Nanobody mutations against a DUF5655 domain-containing protein, candidate by candidate

The target is a DUF5655 domain-containing protein from Micrococcales.

Target sequence: MSDDVEPWTVERHLAAASAPSAALYERLDAVLRSFGPVRVSVSKTAVTFKGTRRGFAGARPKGDGLVGYLDLMRRLPEDPRIRSAVPYQRNLVVHQFRLLEDADLDDQFVAWLREGYDVGCGAHLQA

Parent nanobody, residues numbered sequentially along the chain: EVQLVESGGGLVQAGGSLRLSCVASGITLSDYRRAWYRQPPGNERDWVATIEDDSTSYADSVKGRFTVSRDNAKNTLYLQMNSLEPEDTATYYCWDALAEIWGQGTLVTVSS

A model of the two together, with the target as the first chain:
Amino acid sequence: MSDDVEPWTVERHLAAASAPSAALYERLDAVLRSFGPVRVSVSKTAVTFKGTRRGFAGARPKGDGLVGYLDLMRRLPEDPRIRSAVPYQRNLVVHQFRLLEDADLDDQFVAWLREGYDVGCGAHLQA
Amino acid sequence: EVQLVESGGGLVQAGGSLRLSCVASGITLSDYRRAWYRQPPGNERDWVATIEDDSTSYADSVKGRFTVSRDNAKNTLYLQMNSLEPEDTATYYCWDALAEIWGQGTLVTVSS
Repeated sequence: MSDDVEPWTVERHLAAASAPSAALYERLDAVLRSFGPVRVSVSKTAVTFKGTRRGFAGARPKGDGLVGYLDLMRRLPEDPRIRSAVPYQRNLVVHQFRLLEDADLDDQFVAWLREGYDVGCGAHLQA
Repeated sequence: EVQLVESGGGLVQAGGSLRLSCVASGITLSDYRRAWYRQPPGNERDWVATIEDDSTSYADSVKGRFTVSRDNAKNTLYLQMNSLEPEDTATYYCWDALAEIWGQGTLVTVSS
């Protein structure tokens, strides 16, 4: 009767996170919301971010940073923040990422998040 | 703990059919993103089919022959493979993006 009765929430994930990780999560969330409407779906394992058409990214706290995934319409060049890149759907590559510190969420990563948001709004269907 | 277990592979003649299963444990499937991949001998792992919510998509090489589906009550992902060709020979894997895990794979061999 334990965890199955109480829903997972963003607040529950952040309460278990270190202060640096929680702060980094809040930065990621704010960046995503700056692009337009974002809905979230929360599970035990992660927060999933959805645009107007579909999910495009997920994240959870880990250590002092974040781990997650990001859907893009291309494979990114090698970067230490990108742990893997796997074709996921037609015209999509899902990238597993790890942000270890605040500086990892830089202008380049924000640009990648914007590309992912466009996928969340259906951009991959136009290619 | 989270586990994905594939089954249903085997040896089949060209033109035949197989149904693969992937049973998940330790997670609830309602929002999880699931996909099938295959790795032909000596080659990289290729995407085959995805089901997310109720939307499906397929690689061009299998479209019309393969069908992905799921049974949430059984926490199971399926891949129905029809009109198999020797080029479909591969180890087939299921994958879950949220848990960042792969199954161990199930070998499909299609003989001519």

Nothing here was measured: the complexes are computed models, and each verdict on binding is a prediction drawn from those models and their interfaces.

1. The first candidate is R33F + S57K, one mutation in CDR1 and one in CDR2. The predicted effect is neutral, so the parent sequence stays as it is. In the parent, binder Arg33 touches target Tyr69 and Tyr88, forms a salt bridge with Asp71 and hydrogen-bonds to Tyr88, although target Arg54, of the same charge, is close by. Phe33 keeps both tyrosine contacts but loses the salt bridge. Lys57 lies against target Gln89, also near Arg54. The binder settles into a somewhat different pose, in which binder Trp47 and Thr50 lose their hydrogen bonds to the backbone of Tyr88. Aromatic contact may make up for the lost charge pair, but the two mutations can't be separated here.

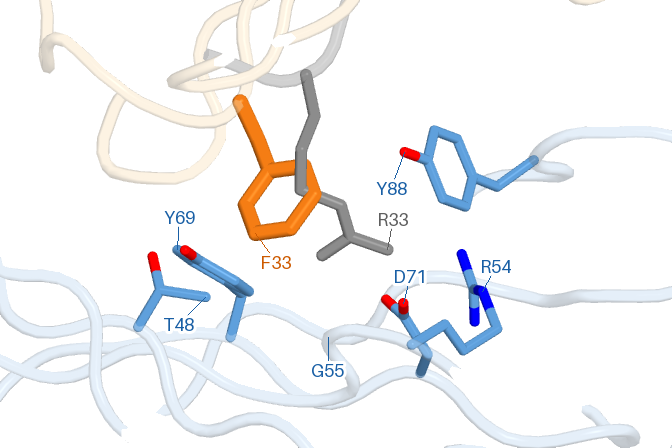
R33F in close-up, with the old side chain gray, the new one orange and target residues, including Tyr69, Asp71 and Tyr88, blue. The close-ups each come from a single predicted structure, whose polar contacts are dashed; only those that persist from model to model count as bonds in the text.

2. Next is R33Y, alone, at the same CDR1 position. It is predicted to be tolerated, with no real change in binding, and the parent sequence is kept. Tyr33 loses the salt bridge but hydrogen-bonds to target Asp71, and it touches Tyr69, Asp71, Tyr88 and Val94. Elsewhere, binder Trp95 loses Tyr88 and Glu100 loses Gln96. A plausible reading is that an aromatic ring with a polar hydroxyl replaces most of what arginine offered.

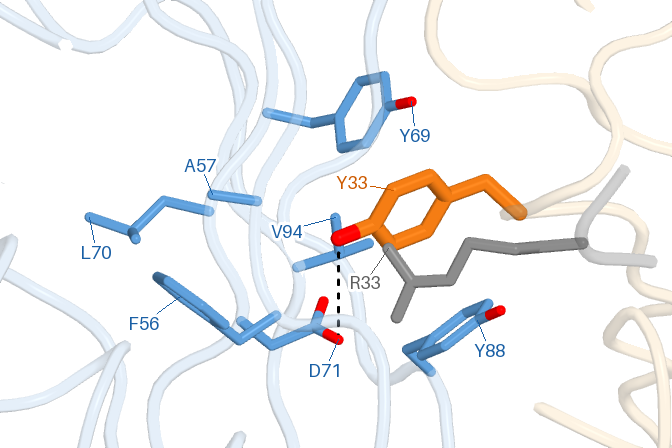
R33Y in close-up, with target Tyr69, Asp71, Tyr88 and Val94 among the residues drawn.

3. R33E puts an acid at that position. The predicted effect is negative, and the parent sequence is unchanged. The model doesn't place this variant reliably, so no new contacts can be read from it. What is clear is the chemistry: arginine paired with target Asp71, whereas glutamate carries the same negative charge as Asp71 and probably repels it.

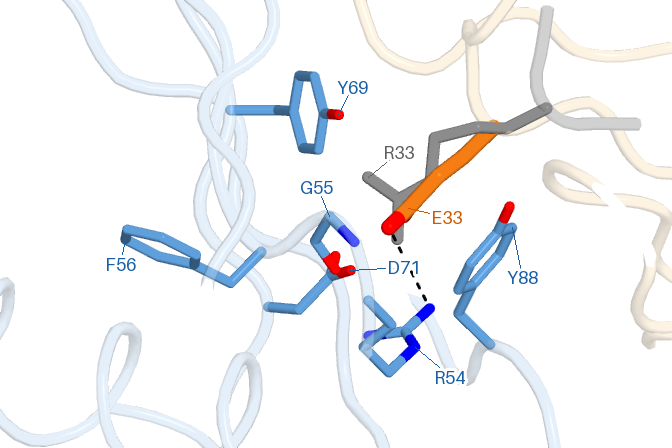
R33E in close-up, with target Arg54, Tyr69, Asp71 and Tyr88 among the residues drawn.

4. S57E returns to CDR2, at the edge of the interface. The modelled interaction is about as strong as before, and the mutation isn't carried forward. Binder Ser57 makes only slight contact with target Gln89 and Arg90; Glu57 lies more firmly against Gln89. Meanwhile, binder Thr50 loses its hydrogen bond to the backbone of Tyr88. The small gain and the small loss may simply cancel.

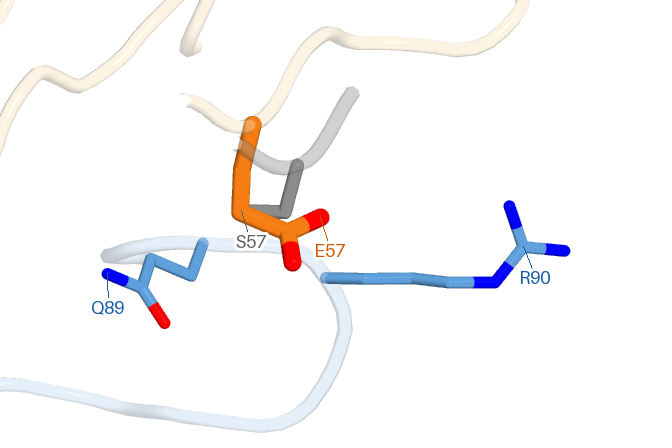
S57E in close-up, with target Gln89 and Arg90 drawn.

5. D31S is in CDR1. Predicted binding hardly moves, and the parent sequence stands. Asp31 has no lasting contact with the target in this parent, and Ser31 only grazes target Ser43. Binder Tyr32 next door loses its hydrogen bond to Thr45. With so little contact at stake, a neutral result is unsurprising.

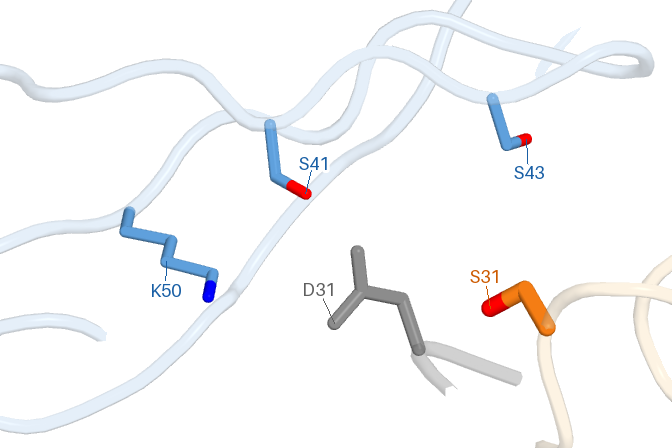
D31S in close-up, with target Ser41, Ser43 and Lys50 drawn.

6. A97Y places a large aromatic side chain in CDR3. It is predicted to be tolerated, neither helping nor hurting, so alanine stays. Ala97 touches target Tyr69 and Gln96 only lightly. Tyr97 reaches Tyr69, Tyr88 and Val94, and its backbone hydrogen-bonds to Gln96. Against that, binder Trp47 and Thr50 both lose hydrogen bonds to the backbone of Tyr88. The new aromatic contact may be paid for by those losses.

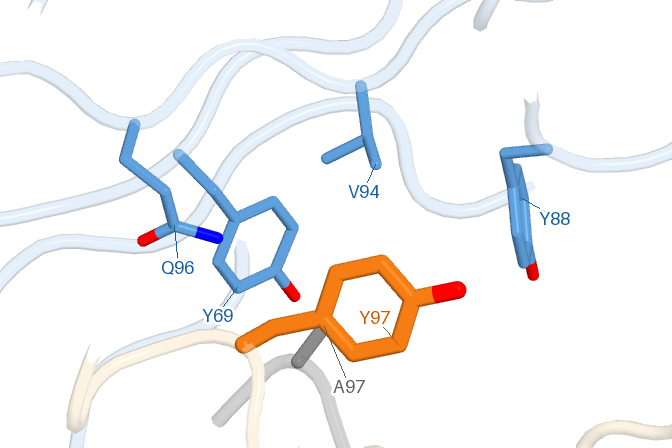
A97Y in close-up, with target Tyr69, Tyr88, Val94 and Gln96 drawn.

7. D31P + R33I changes two CDR1 positions together. This pair is predicted to be severely damaging, and neither mutation is kept. Neither new side chain is placed reliably, so there are no contacts to compare. Isoleucine can't form the salt bridge that Arg33 makes with target Asp71, which may be part of the problem, but the proline could contribute just as much.

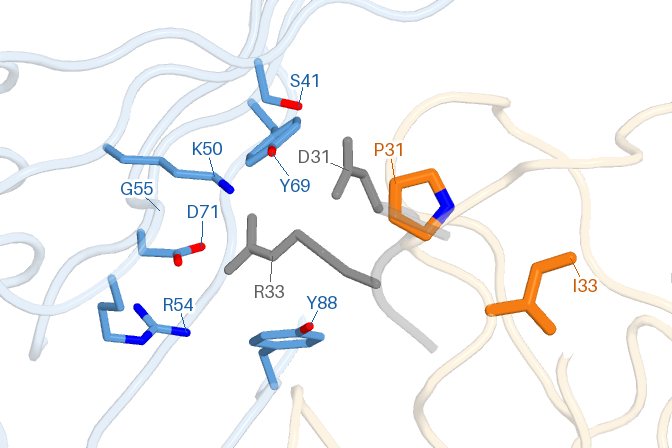
D31P and R33I, with the variant laid onto the earlier design's pose and target Lys50, Tyr69, Asp71 and Tyr88 among the residues drawn.

8. L98T is in CDR3. It is predicted to boost binding by a large margin, and it becomes part of the parent sequence. The contacts don't explain why: Leu98 and Thr98 both touch target Tyr69, and the new model even loses two hydrogen bonds, from binder Tyr32 to Thr45 and from Arg33 to Tyr88. Threonine is smaller and more polar than leucine, which may suit this spot better, but that is only a guess.

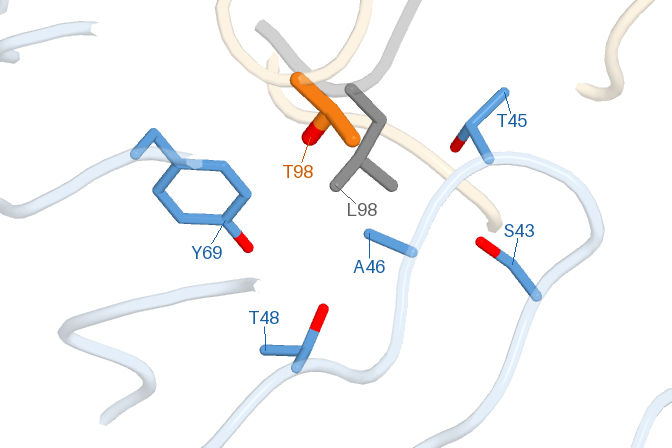
L98T in close-up, with target Ser43, Thr45, Ala46, Thr48 and Tyr69 drawn.

9. A99G, tested on the parent that now carries L98T, is also in CDR3. The modelled interaction gets weaker, and Ala99 remains. Neither residue matters much as a direct contact: alanine has no steady one, and glycine only brushes target Thr45. The losses are elsewhere, as binder Tyr37 comes away from Pro87 and Trp102 from Val86. Glycine is more flexible than alanine, so a looser CDR3 is one possible cause.

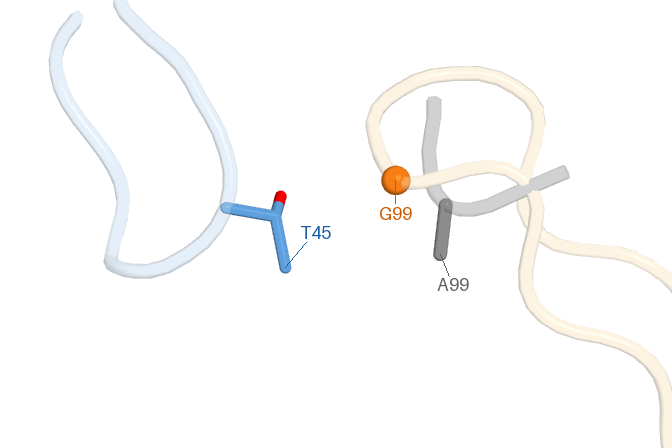
A99G in close-up, with target Thr45 drawn.

10. A97V revisits position 97. No change in binding is predicted, and the parent sequence keeps its alanine. In the current parent, Ala97 touches target Tyr88, and its backbone hydrogen-bonds to Gln96. Val97 keeps both and adds Tyr69 and Val94, while binder Trp95 loses Tyr88. Valine is only a little larger than alanine, so it probably fits without gaining much.

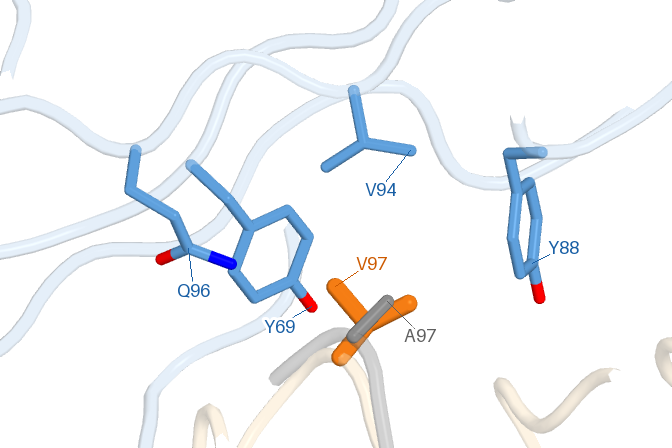
A97V in close-up, with target Tyr69, Tyr88, Val94 and Gln96 drawn.

11. T50E is in CDR2, near the middle of the interface. It is predicted to diminish binding, so Thr50 stays. Thr50 hydrogen-bonds to the backbone of target Tyr88 and touches Tyr88 and Gln89. Glu50 hydrogen-bonds to both residues, and binder Asp53 gains a salt bridge with Lys50. Yet Ala35 loses Tyr88, Tyr37 loses Pro87, and Trp47 loses its hydrogen bond to the Tyr88 backbone. The longer, charged side chain may be displacing its neighbors.

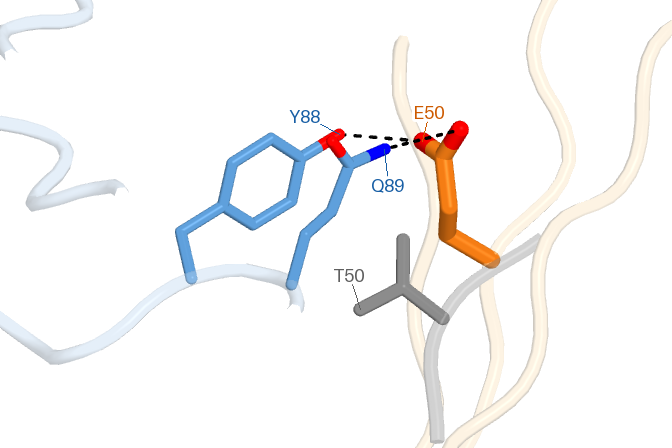
T50E in close-up, with target Tyr88 and Gln89 drawn.

12. A97M tries a longer, flexible side chain in CDR3. The predicted effect is negative, and it is dropped. Met97 reaches target Tyr69 and Val94 but gives up Tyr88 and the backbone hydrogen bond to Gln96. Around it, binder Ala35 loses Tyr88, while Trp95 and Trp102 both lose Val86. Methionine's extra length is the likely source of the disturbance.

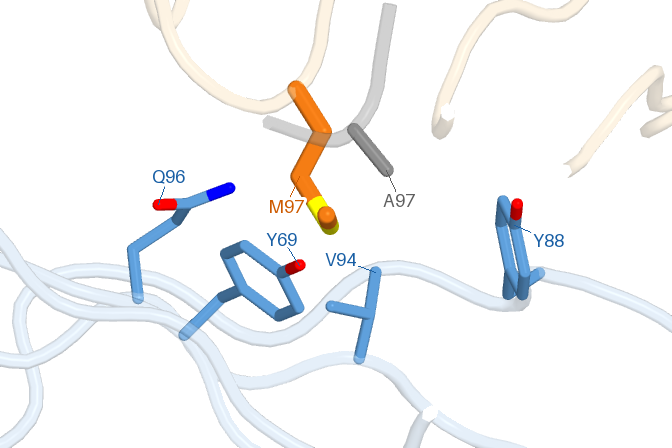
A97M in close-up, with target Tyr69, Tyr88, Val94 and Gln96 drawn.

13. E52Y + S57D changes two CDR2 positions. The pair is predicted to be damaging, and the parent sequence keeps Glu52 and Ser57. Glu52 forms a salt bridge with target Arg54 and also hydrogen-bonds to Tyr88. Tyr52 still touches Arg54 and hydrogen-bonds to the backbone of Gly55, but it has no charge to offer. Asp57 gains a salt bridge with Arg90. Losing the acid opposite Arg54 may cost more than the new pair returns, though the two effects aren't isolated.

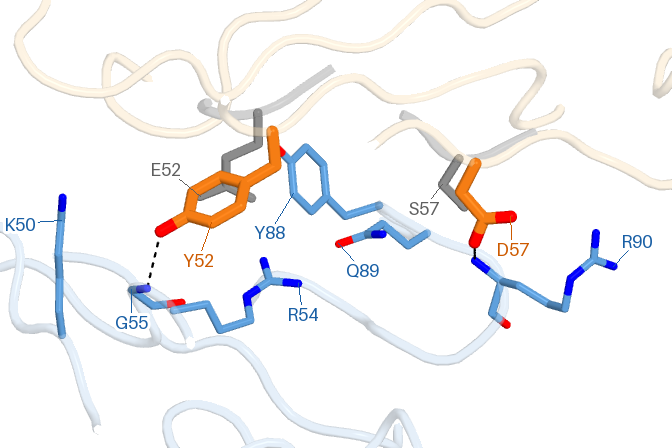
E52Y and S57D in close-up, with target Arg54, Gly55, Tyr88, Gln89 and Arg90 among the residues drawn.

14. D31L + T98R combines a CDR1 mutation with one in CDR3. Modelled binding falls sharply, and neither mutation is adopted. In the parent, Asp31 only grazes target Ser43, while Thr98 touches Tyr69. Neither replacement is placed with any confidence. Arginine is far bulkier than threonine and may not fit beside Tyr69, but the share due to D31L is unknown.

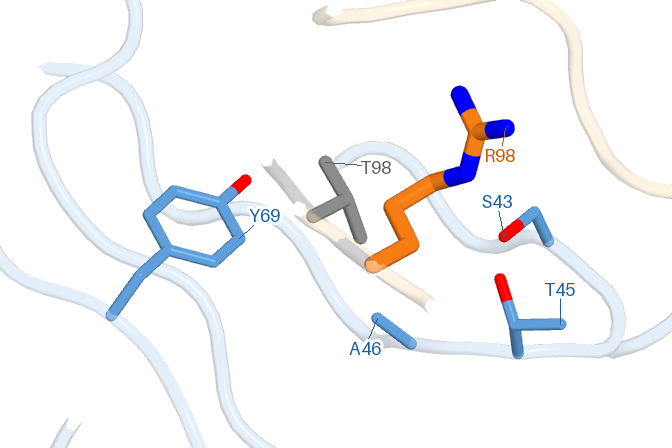
T98R in close-up, with target Ser43, Thr45, Ala46 and Tyr69 drawn.

15. T50W puts the largest side chain at the central CDR2 position. The modelled interaction gets weaker, and threonine is retained. Trp50 still touches target Tyr88 and Gln89 but loses the hydrogen bond to the Tyr88 backbone. The whole pose moves: binder Trp95 gains Gln96, while Ala35 loses Tyr88, Tyr37 loses Pro87 and Trp47 loses its own hydrogen bond to Tyr88. There is probably too little room here for tryptophan.

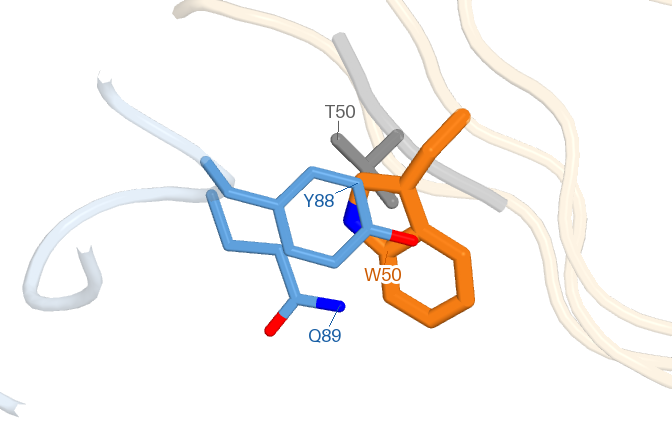
T50W in close-up, with target Tyr88 and Gln89 drawn.

16. R33V + E100T pairs a CDR1 mutation with one in CDR3. A large loss of binding is predicted, and the parent sequence is untouched. Arg33 holds its salt bridge with target Asp71, and Glu100 hydrogen-bonds to Ser84 and touches Gln96. The replacements have no trustworthy placement. Both remove a charge, and valine certainly can't pair with Asp71, but the model doesn't show which change hurts more.

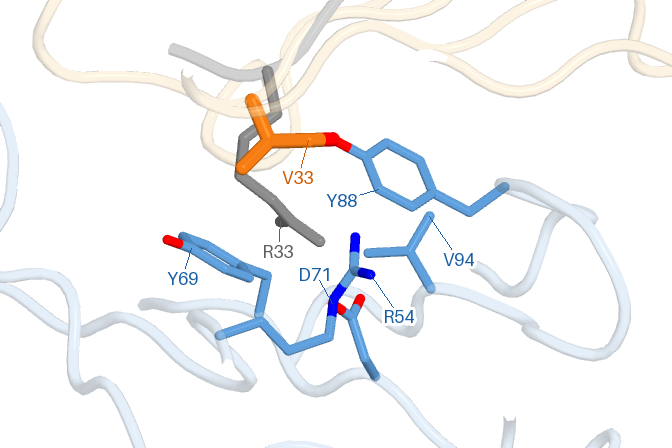
R33V in close-up, with target Arg54, Tyr69, Asp71, Tyr88 and Val94 drawn.

17. S55D + A97L joins a CDR2 mutation to one in CDR3. This, too, is predicted to be strongly damaging, and it goes no further. Position 55 has no steady target contact before or after. Leu97 reaches target Tyr69 and Val94 and keeps the backbone hydrogen bond to Gln96, but loses Tyr88. Binder Ala35 and Trp95 also lose Tyr88, and Trp102 loses Val86. Leucine's bulk may be pushing these neighbors away, though S55D can't be cleared of blame.

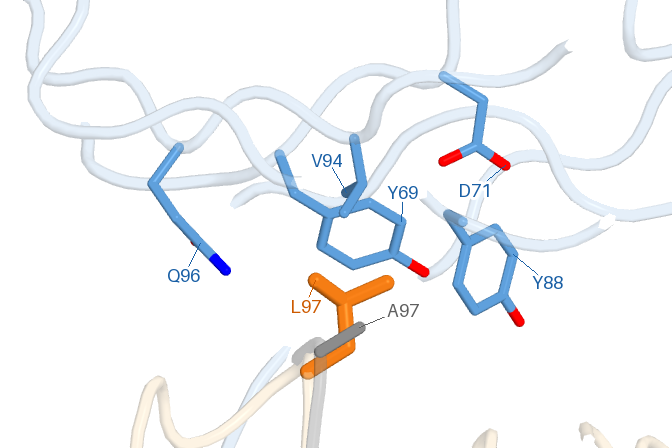
A97L in close-up, with target Tyr69, Asp71, Tyr88, Val94 and Gln96 drawn.

18. G26R + A35S changes both ends of the CDR1 region. The predicted effect is negative, and the parent sequence is kept. Gly26 grazes target Lys44, and Arg26 only grazes Asp4. Ala35 rests against target Tyr88, and with serine that contact nearly vanishes. Serine is more polar and may suit the tyrosine ring less well, but the pair doesn't reveal which mutation is responsible.

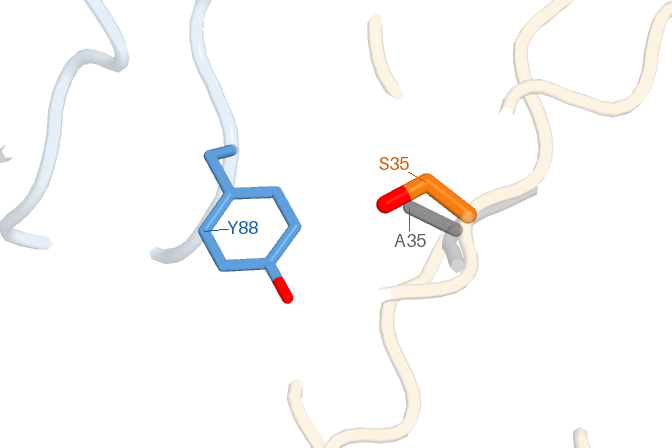
A35S in close-up, with target Tyr88 drawn.

19. S57Y + E100D combines CDR2 and CDR3. The pair is predicted to be advantageous, a plain gain, and both mutations enter the parent sequence. Ser57 barely met target Gln89, whereas Tyr57 lies against it. Asp100 keeps the contact with Gln96 but loses the hydrogen bond that Glu100 made to Ser84, and binder Trp95 loses Tyr88. The larger tyrosine surface may account for the gain, but E100D was never tried alone.

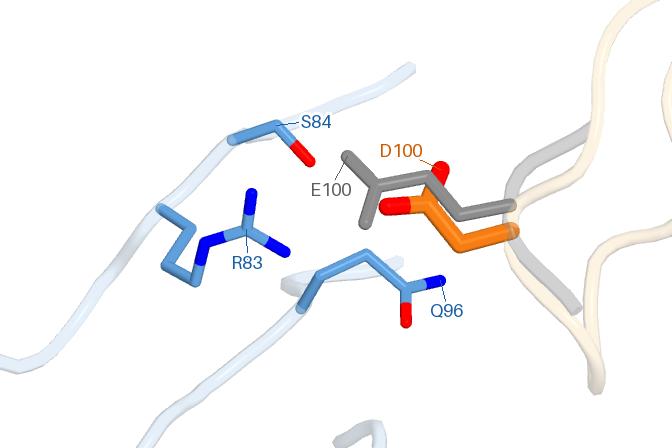
E100D in close-up, with target Arg83, Ser84 and Gln96 drawn.

The best design overall is therefore the starting nanobody with L98T, S57Y and E100D, and its predicted binding is far better than the start's.

Final sequence: EVQLVESGGGLVQAGGSLRLSCVASGITLSDYRRAWYRQPPGNERDWVATIEDDSTYYADSVKGRFTVSRDNAKNTLYLQMNSLEPEDTATYYCWDATADIWGQGTLVTVSS

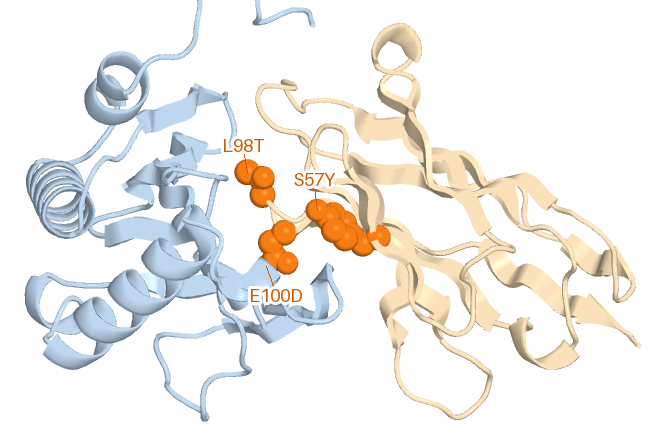
The whole final complex, with the target pale blue, the binder pale orange and the side chains that differ from the start shown as orange spheres.

What do the predictions say this target wants from a binder? At position 33, they favor a side chain that can meet target Tyr69 and Tyr88. Arginine also pairs with Asp71, tyrosine is tolerated, and phenylalanine is too, at least alongside S57K. Glutamate is unfavorable, and valine and isoleucine appeared only in pairs that failed badly.

Position 50 favors threonine, which is small and hydrogen-bonds to the Tyr88 backbone; both glutamate and tryptophan weaken the modelled interaction. Position 97 is not a simple matter of size. Alanine and valine do equally well, and tyrosine was neutral in the original parent, but methionine is worse, and leucine did badly together with S55D. Position 98 gives the clearest gain, with threonine well ahead of leucine, while arginine failed in a pair. At position 99, alanine is preferred to glycine.

Other lessons are more tentative. An acid at position 52 looks worth keeping opposite Arg54, and alanine at position 35 against Tyr88, but both were tested only in pairs. Tyrosine at position 57 and aspartate at position 100 are favored together, with the credit unassigned. Serine at position 31 was harmless in the original parent, yet in the final model Asp31 forms a salt bridge with Lys50, so it may matter more now. Binder Tyr37, Trp47, Trp95 and Trp102 supply much of the remaining contact around Val86 to Arg90 and Val94; none was mutated, so keeping them is the cautious choice. Above all, the predictions advise against placing an acid beside Asp71 or forcing bulk into position 50.